# Editing a minibinder against an OmpA family protein

The target, an OmpA family protein from an Acidobacteriota bacterium: MNRATIREQRIPAPTHLAADRLRPGGSRGRSTGTTVALAVAASLLLGGCATKKFVRGELDRSVAESETRTGERIGQVETRLEENQSAIAENRSQIAAQGEQITELSKTAEEALDRAVAAGRLAEGTLLSETVLSDDSVSFQSESAELSDAGKEALAAFAAPLKEQNTGVFFEIQGHTDSTGSEEYNYRLGQQRAEAVRRHLNLEHGFPLHRMSVISYGESEPAHDNKTREGRAKNRRVVIVVLK

The starting minibinder: MRRRRRRKQNRKMRRLFKRQEKVLIKNFKLKVKKIGLFNKASKKVIRKMRRIYRKIQKKKFKKR

The site combines a largely nonpolar helical stretch of the target, from Gln101 to Glu124, with strand residues such as Leu127, Glu172 and Ile215, a loop carrying Tyr217, and a second helical patch around Glu183 and Tyr187. The binder meets it with two helices. Residues numbered up to 64 are the binder's, and those above 100 are the target's.

All structures and binding effects here are computed, not measured. Each round edits the best design so far, called the parent, and is compared with it.

## Round 1: Phe28 to Ala, Lys34 to Asn

In the binder's first helix, Phe28 rests on Thr108, Ala109 and Ala112, while Lys34 forms a salt bridge with Glu184 near the like-charged Arg188. What the pair does to predicted binding is weaken it greatly. No reliable pose emerges, and the parent stays. Small target side chains leave room for a ring that alanine cannot replace, a plausible but unisolated cause.

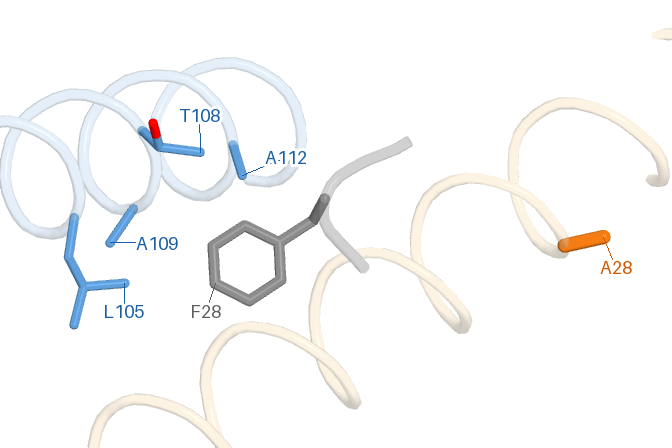
Phe28 to Ala, overlaid on the parent's pose by Leu105, Thr108, Ala109 and Ala112, with the old side chain gray, the new one orange and target residues blue. Throughout, dashed lines are the polar contacts of just the one model drawn; the text goes by what most predictions agree on, which may be fewer bonds.

## Round 2: Lys34 to Ala, Ile35 to Ser

Lys34 pairs with Glu184, and Ile35 lies against Glu104 and Leu105. With these edits, predicted affinity stays about where it was. Ala34 only grazes Glu184, and Ser35 makes a backbone hydrogen bond with Gln101. This end of the helix seems to tolerate smaller residues, but neither edit is kept.

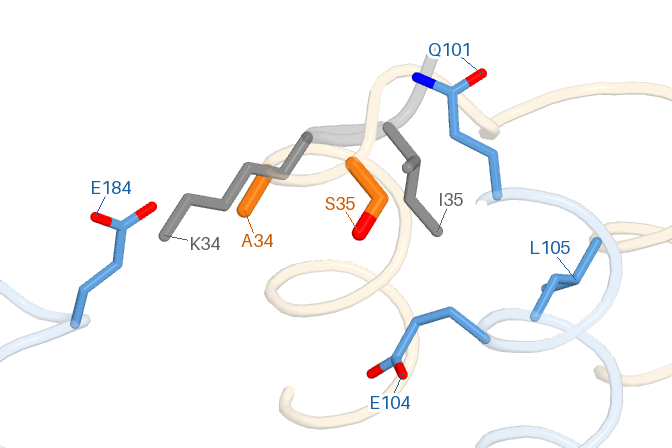
Lys34 to Ala and Ile35 to Ser, with Gln101, Glu104, Leu105 and Glu184.

## Round 3: Leu24 to Ile, Lys26 to Val

Midway along the first helix, Leu24 touches Arg115 and Lys26 bridges to Glu183. Taken together, the edits appear to disfavor binding strongly in the prediction. The variant finds no dependable placement and is dropped. It lacks a charge partner for Glu183 and adds two beta-branched residues, which suit helices poorly; either could matter.

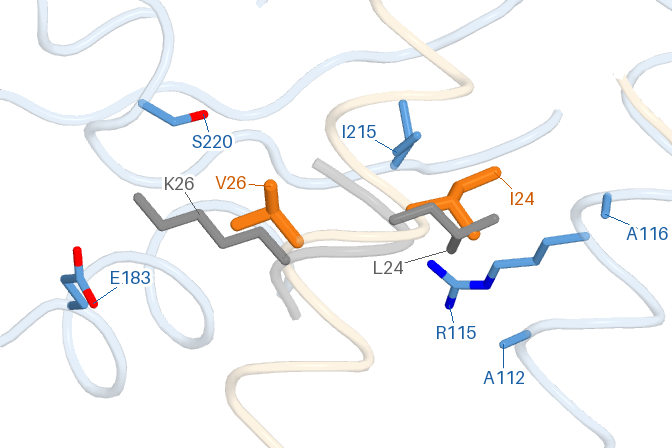
Leu24 to Ile and Lys26 to Val, with Arg115, Glu183 and Ile215 among the target residues.

## Round 4: Gln20 to His, Lys34 to Ala

Gln20 hydrogen bonds to Glu172 and leans on Ile215, while Lys34 pairs with Glu184. Predicted affinity following these edits decreases sharply. The complex is too uncertain to read contacts from, and the parent stands. Ala34 was tolerated in round 2, but with a different partner, so His20 cannot simply be blamed.

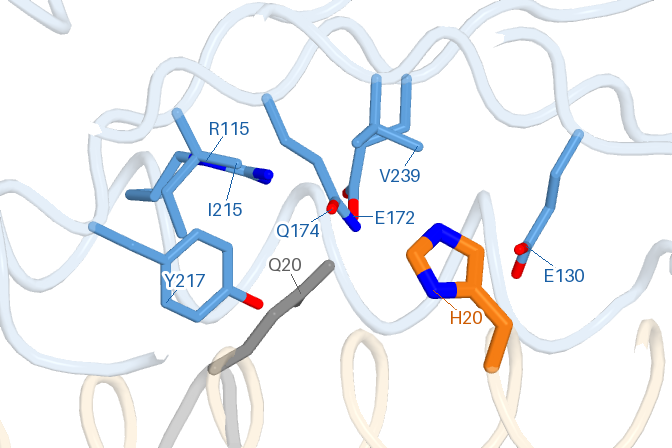
Gln20 to His, overlaid on the parent's pose near Glu172, Ile215 and Tyr217.

## Round 5: Phe17 to Arg, Lys34 to Val

Phe17 covers Ala119, Leu122 and Ala123, and Lys34 again gives up Glu184. Predicted affinity for the target: much worse. With no credible pose, both edits are discarded. Placing a charge on that nonpolar patch is probably costly, though Val34 may contribute.

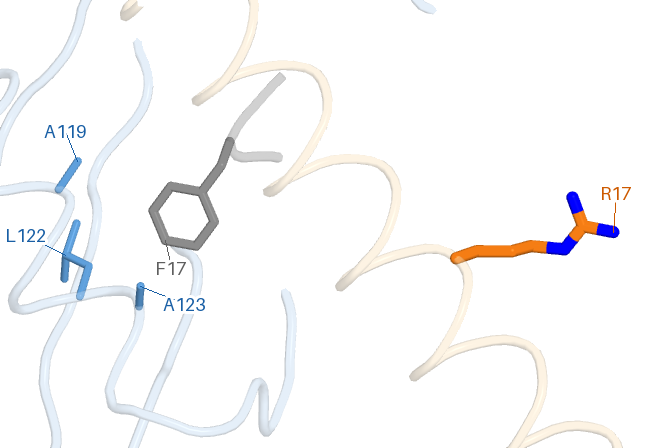
Phe17 to Arg, overlaid on the parent's pose by Ala119, Leu122 and Ala123.

## Round 6: Lys26 to Arg, Lys31 to Gln

Lys26 bridges to Glu183, and Lys31 touches Thr108 while pairing with Glu111. With these edits, the binder is predicted to hold the target more firmly, and this design becomes the parent.

Arg26 keeps the salt bridge and now also lies against Glu183. Gln31 gives up the Glu111 pairing but contacts Tyr187 as well as Thr108. Arginine's broad charged group may suit this acidic patch, and glutamine may fit better beside the ring; the credit is shared.

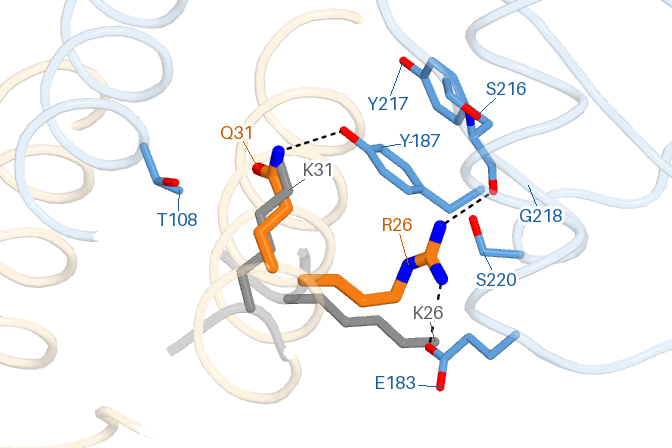
Lys26 to Arg and Lys31 to Gln, near Thr108, Glu183, Tyr187 and Ser220.

## Round 7: Leu16 to Arg, Phe17 to Met

Leu16 only brushes Glu172, Gln174, Tyr217 and Val241, while Phe17 covers Ala119, Leu122 and Ala123. What these edits do to predicted binding is weaken it, so neither is kept. Arg16 gains a salt bridge with Glu172, but Met17 misses Leu122, Gln9 lets go of Leu127, and Met13 leaves Leu243. The new charge pair apparently cannot repay the lost packing.

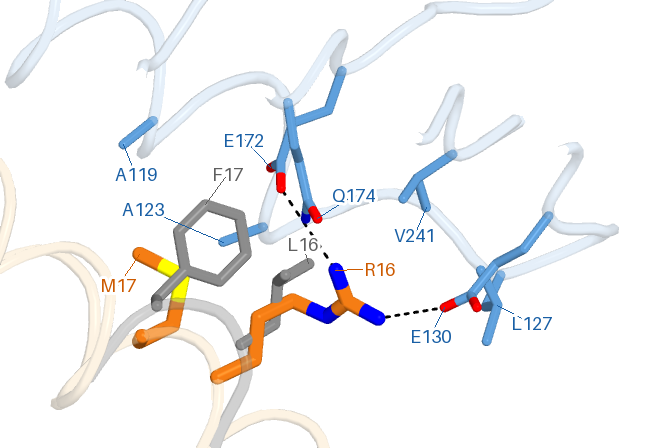
Leu16 to Arg and Phe17 to Met, near Ala119, Ala123, Leu127 and Glu172.

## Round 8: Gln20 to His, Leu24 to Glu

Gln20 contacts Glu172 and Ile215, and Leu24 lies against Arg115. With these edits, predicted affinity rises, and both pass into the new parent.

His20 preserves the Glu172 hydrogen bond and the Ile215 contact while reaching Leu122. Glu24 forms a salt bridge with Arg115 and touches Ile215. Both seem to combine a polar partnership with packing. His20 also appeared in round 4's steep decline, so its effect evidently depends on context.

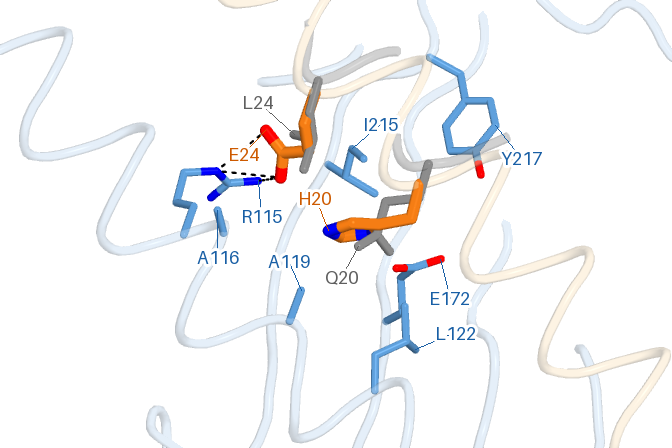
Gln20 to His and Leu24 to Glu, near Arg115, Leu122, Glu172 and Ile215.

## Round 9: Met13 to Ile, Ile52 to Leu

Met13 reaches Gly125, Leu127 and Leu243, and second-helix Ile52 sits on Ala116 and Val117. As a pair, the edits appear to disfavor binding in the model and are dropped. Ile13 trades Leu243 for Ala123, and Leu52 trades Val117 for Leu113. Both remain hydrophobic, so shape and reach are the likelier issue.

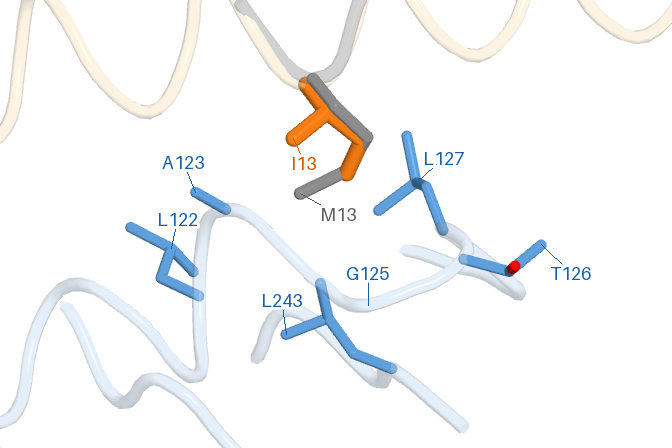
Met13 to Ile, near Ala123, Gly125, Leu127 and Leu243.

## Round 10: Gln9 to Asn, Lys34 to Ala

Early in the first helix, Gln9 touches Thr126 and hydrogen bonds to the Leu127 backbone; Lys34 pairs with Glu184. Computed affinity following these edits, with the parent as reference, decreases steeply. No trustworthy pose remains to explain why, and the parent stays.

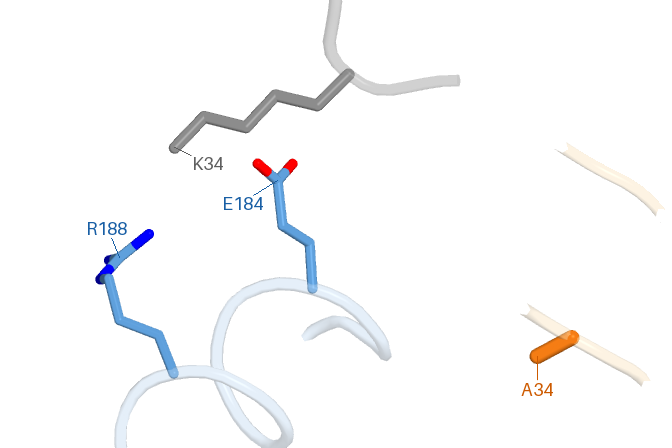
Lys34 to Ala, overlaid on the parent's pose by Glu184 and Arg188.

## Round 11: Lys34 to Ala, Ile35 to Ala

Lys34 bridges to Glu184, and Ile35 rests on Glu104. Predicted affinity: about the same, leaving the parent in place. Each alanine barely reaches its former partner. As in round 2, these contacts look dispensable, although other pairs that replace Lys34 fare badly.

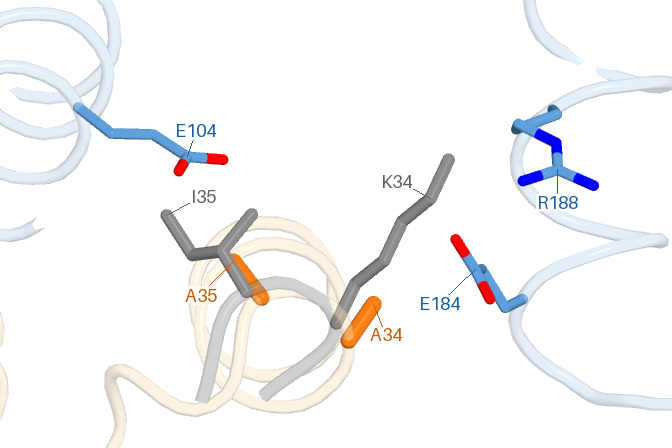
Lys34 to Ala and Ile35 to Ala, with Glu104, Glu184 and Arg188.

## Round 12: Gln9 to Asn, Leu30 to Ile

Gln9 meets Thr126 and the Leu127 backbone, while first-helix Leu30 lies on Glu183 and Tyr187. With these edits, the modelled binder holds the target about as firmly, and the parent is retained. Asn9 keeps the backbone hydrogen bond, and Ile30 adds Glu184 to the existing contacts. Both edits of round 10 are thus tolerated in other pairings; the contacts do not explain their joint result.

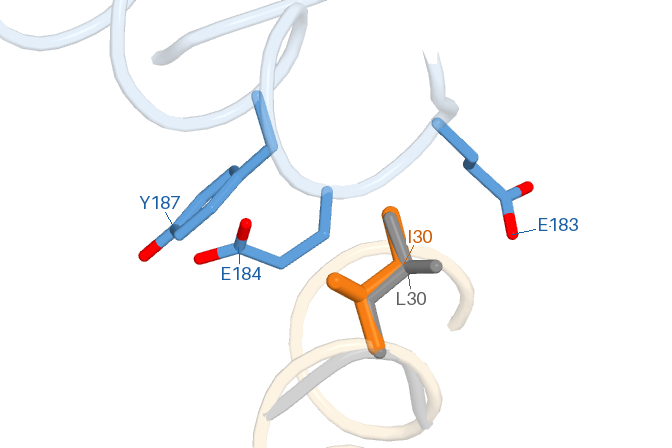
Leu30 to Ile, with Glu183, Glu184 and Tyr187.

## Round 13: Glu24 to Tyr, Arg26 to Tyr

Glu24 pairs with Arg115 and touches Ile215. Arg26 bridges to both Glu183 and Glu219 and contacts Ser220. What the two tyrosines do to predicted binding is weaken it severely. The variant has no convincing pose and is set aside. Bulky neutral rings replace charges on both flanks of the helix, probably too much to absorb.

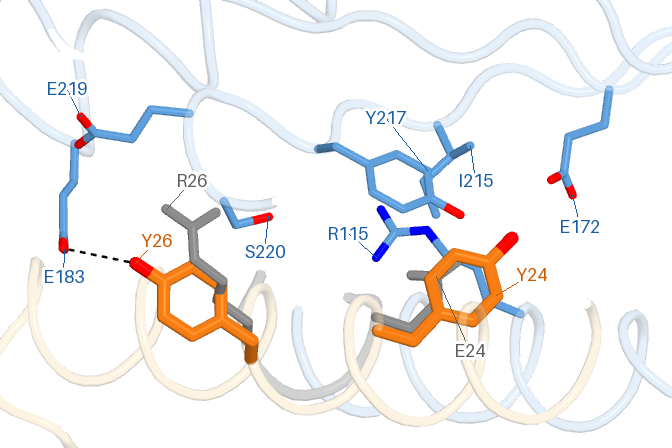
Glu24 to Tyr and Arg26 to Tyr, near Arg115, Glu183, Ile215 and Glu219.

## Round 14: Glu24 to Asn, Lys34 to Ser

Glu24 and Lys34 bridge to Arg115 and Glu184, respectively. With these edits, computed affinity stays roughly where it was, so the parent carries on. Asn24 hydrogen bonds to Arg115 and the Ala112 backbone, and Ser34 to Arg188, while His20 loses its bond to Glu172. The new hydrogen bonds may compensate, suggesting that position 24 need not be charged.

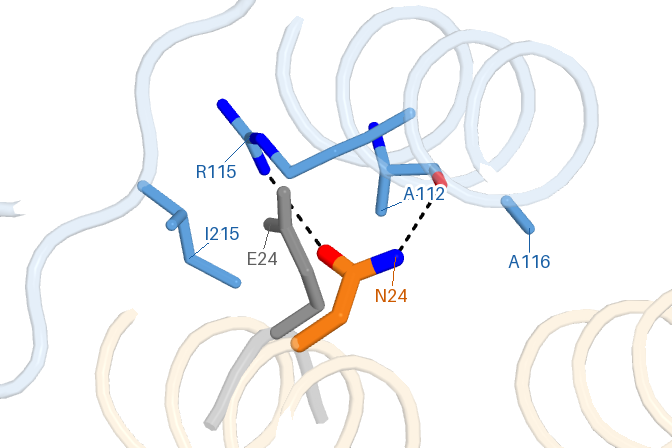
Glu24 to Asn, with Ala112, Arg115, Ala116 and Ile215.

## Round 15: Glu24 to Pro, Gln31 to Phe

Glu24 engages Arg115 and Ile215, and Gln31 sits between Thr108 and Tyr187. Taken together, these edits appear to disfavor predicted binding heavily. No reliable complex forms, and both are discarded. Proline likely disrupts the middle of the helix, though Phe31 could also crowd its neighbors.

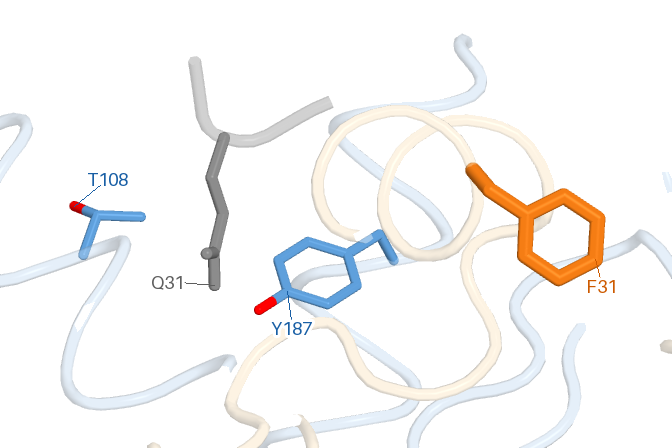
Gln31 to Phe, overlaid on the parent's pose by Thr108 and Tyr187.

## Round 16: Glu24 to Asp, Ile35 to Val

Glu24 touches Arg115 and Ile215, and Ile35 touches Glu104. Predicted affinity following these shortenings decreases, and the parent stays. Asp24 keeps the salt bridge but misses Ile215, Val35 merely grazes Gln101, and Arg26 loses Glu219. Charge alone seems insufficient. Yet Asn24 showed similar losses with no decline, so the contacts are only a partial explanation.

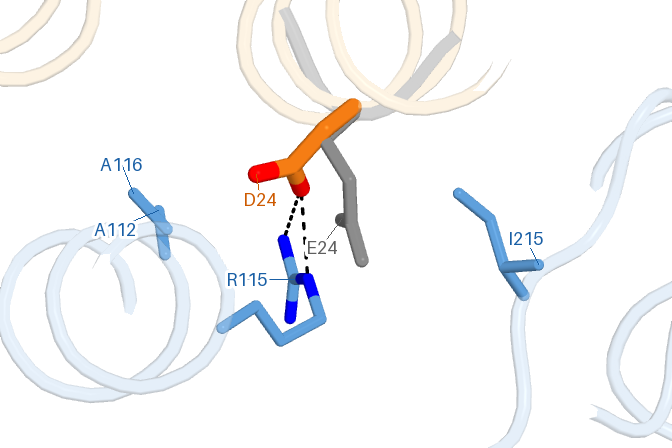
Glu24 to Asp, with Ala112, Arg115, Ala116 and Ile215.

## Round 17: Arg19 to Phe, Val45 to Ala

First-helix Arg19 lies on Tyr217, and second-helix Val45 on Ala109 and Leu113. Predicted affinity: worse, so neither edit is kept. Phe19 contacts Tyr217 and Glu221, while Ala45 scarcely reaches its partners. Thinner hydrophobic packing is a plausible cost, as is removing a positive charge near Glu221.

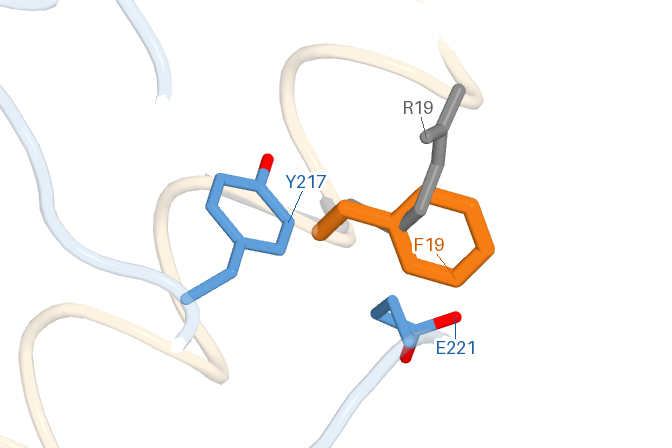
Arg19 to Phe, with Tyr217 and Glu221.

## Round 18: Gln9 to Val, Tyr53 to Leu

Gln9 touches Thr126 and bonds to the Leu127 backbone, while second-helix Tyr53 covers Ala116 and Ala119. With these edits, the binder is expected to hold the target less firmly, and both are dropped. Val9 cannot make that side-chain hydrogen bond, and Leu53 reaches only Ala116. Either loss could account for the decline.

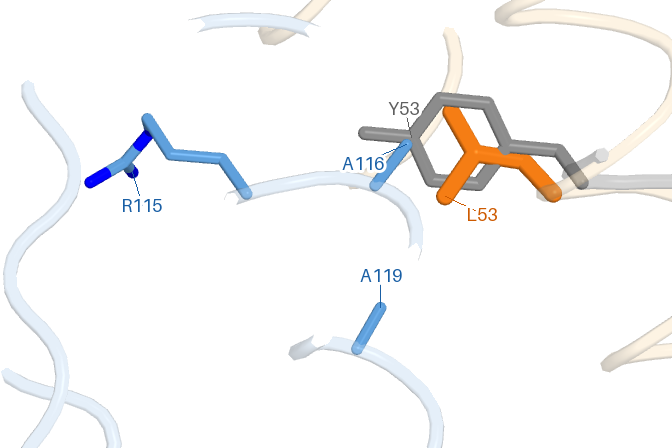
Tyr53 to Leu, with Arg115, Ala116 and Ala119.

## The resulting design

The best design comes from round 8 and carries Gln20 to His, Leu24 to Glu, Lys26 to Arg and Lys31 to Gln. It is predicted to bind far better than the start, with a confidently modelled interface.

Its sequence: MRRRRRRKQNRKMRRLFKRHEKVEIRNFKLQVKKIGLFNKASKKVIRKMRRIYRKIQKKKFKKR

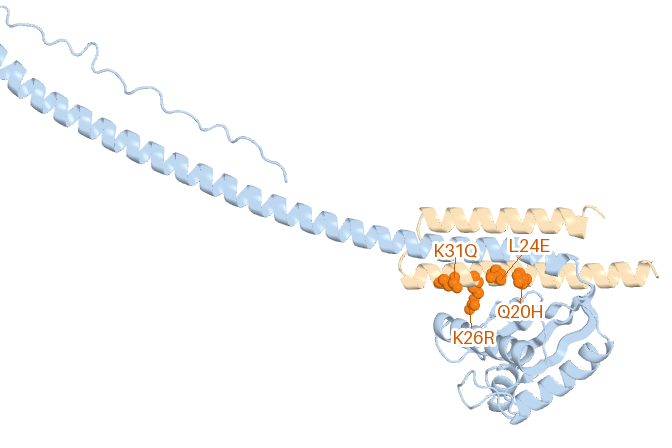
The whole final complex, with the target pale blue, the binder pale orange and side chains that differ from the start as orange spheres.

## What this target wants

Because every round pairs two edits, preferences at single positions are inferences. The predictions favor broad hydrophobic coverage of the target's alanine-rich helix, using Phe17 and Phe28 from the binder's first helix and Val45, Ile52 and Tyr53 from its second. They also favor methionine's reach toward Leu243 at position 13, and an amide at position 9 for the Leu127 backbone.

The predicted gains come from polar residues that also pack: histidine at 20 by Glu172, glutamate at 24 by Arg115, arginine at 26 by Glu183 and Glu219, and glutamine at 31 by Tyr187. Asparagine is a possible alternative at 24. Positions 34 and 35 can accept small residues together, though replacing Lys34 is unreliable in other pairings.

The predictions argue against shrinking the aromatic anchors, charging position 17, removing the positive charge at 26, putting proline or a bulky ring at 24, and buying a salt bridge at the expense of packing.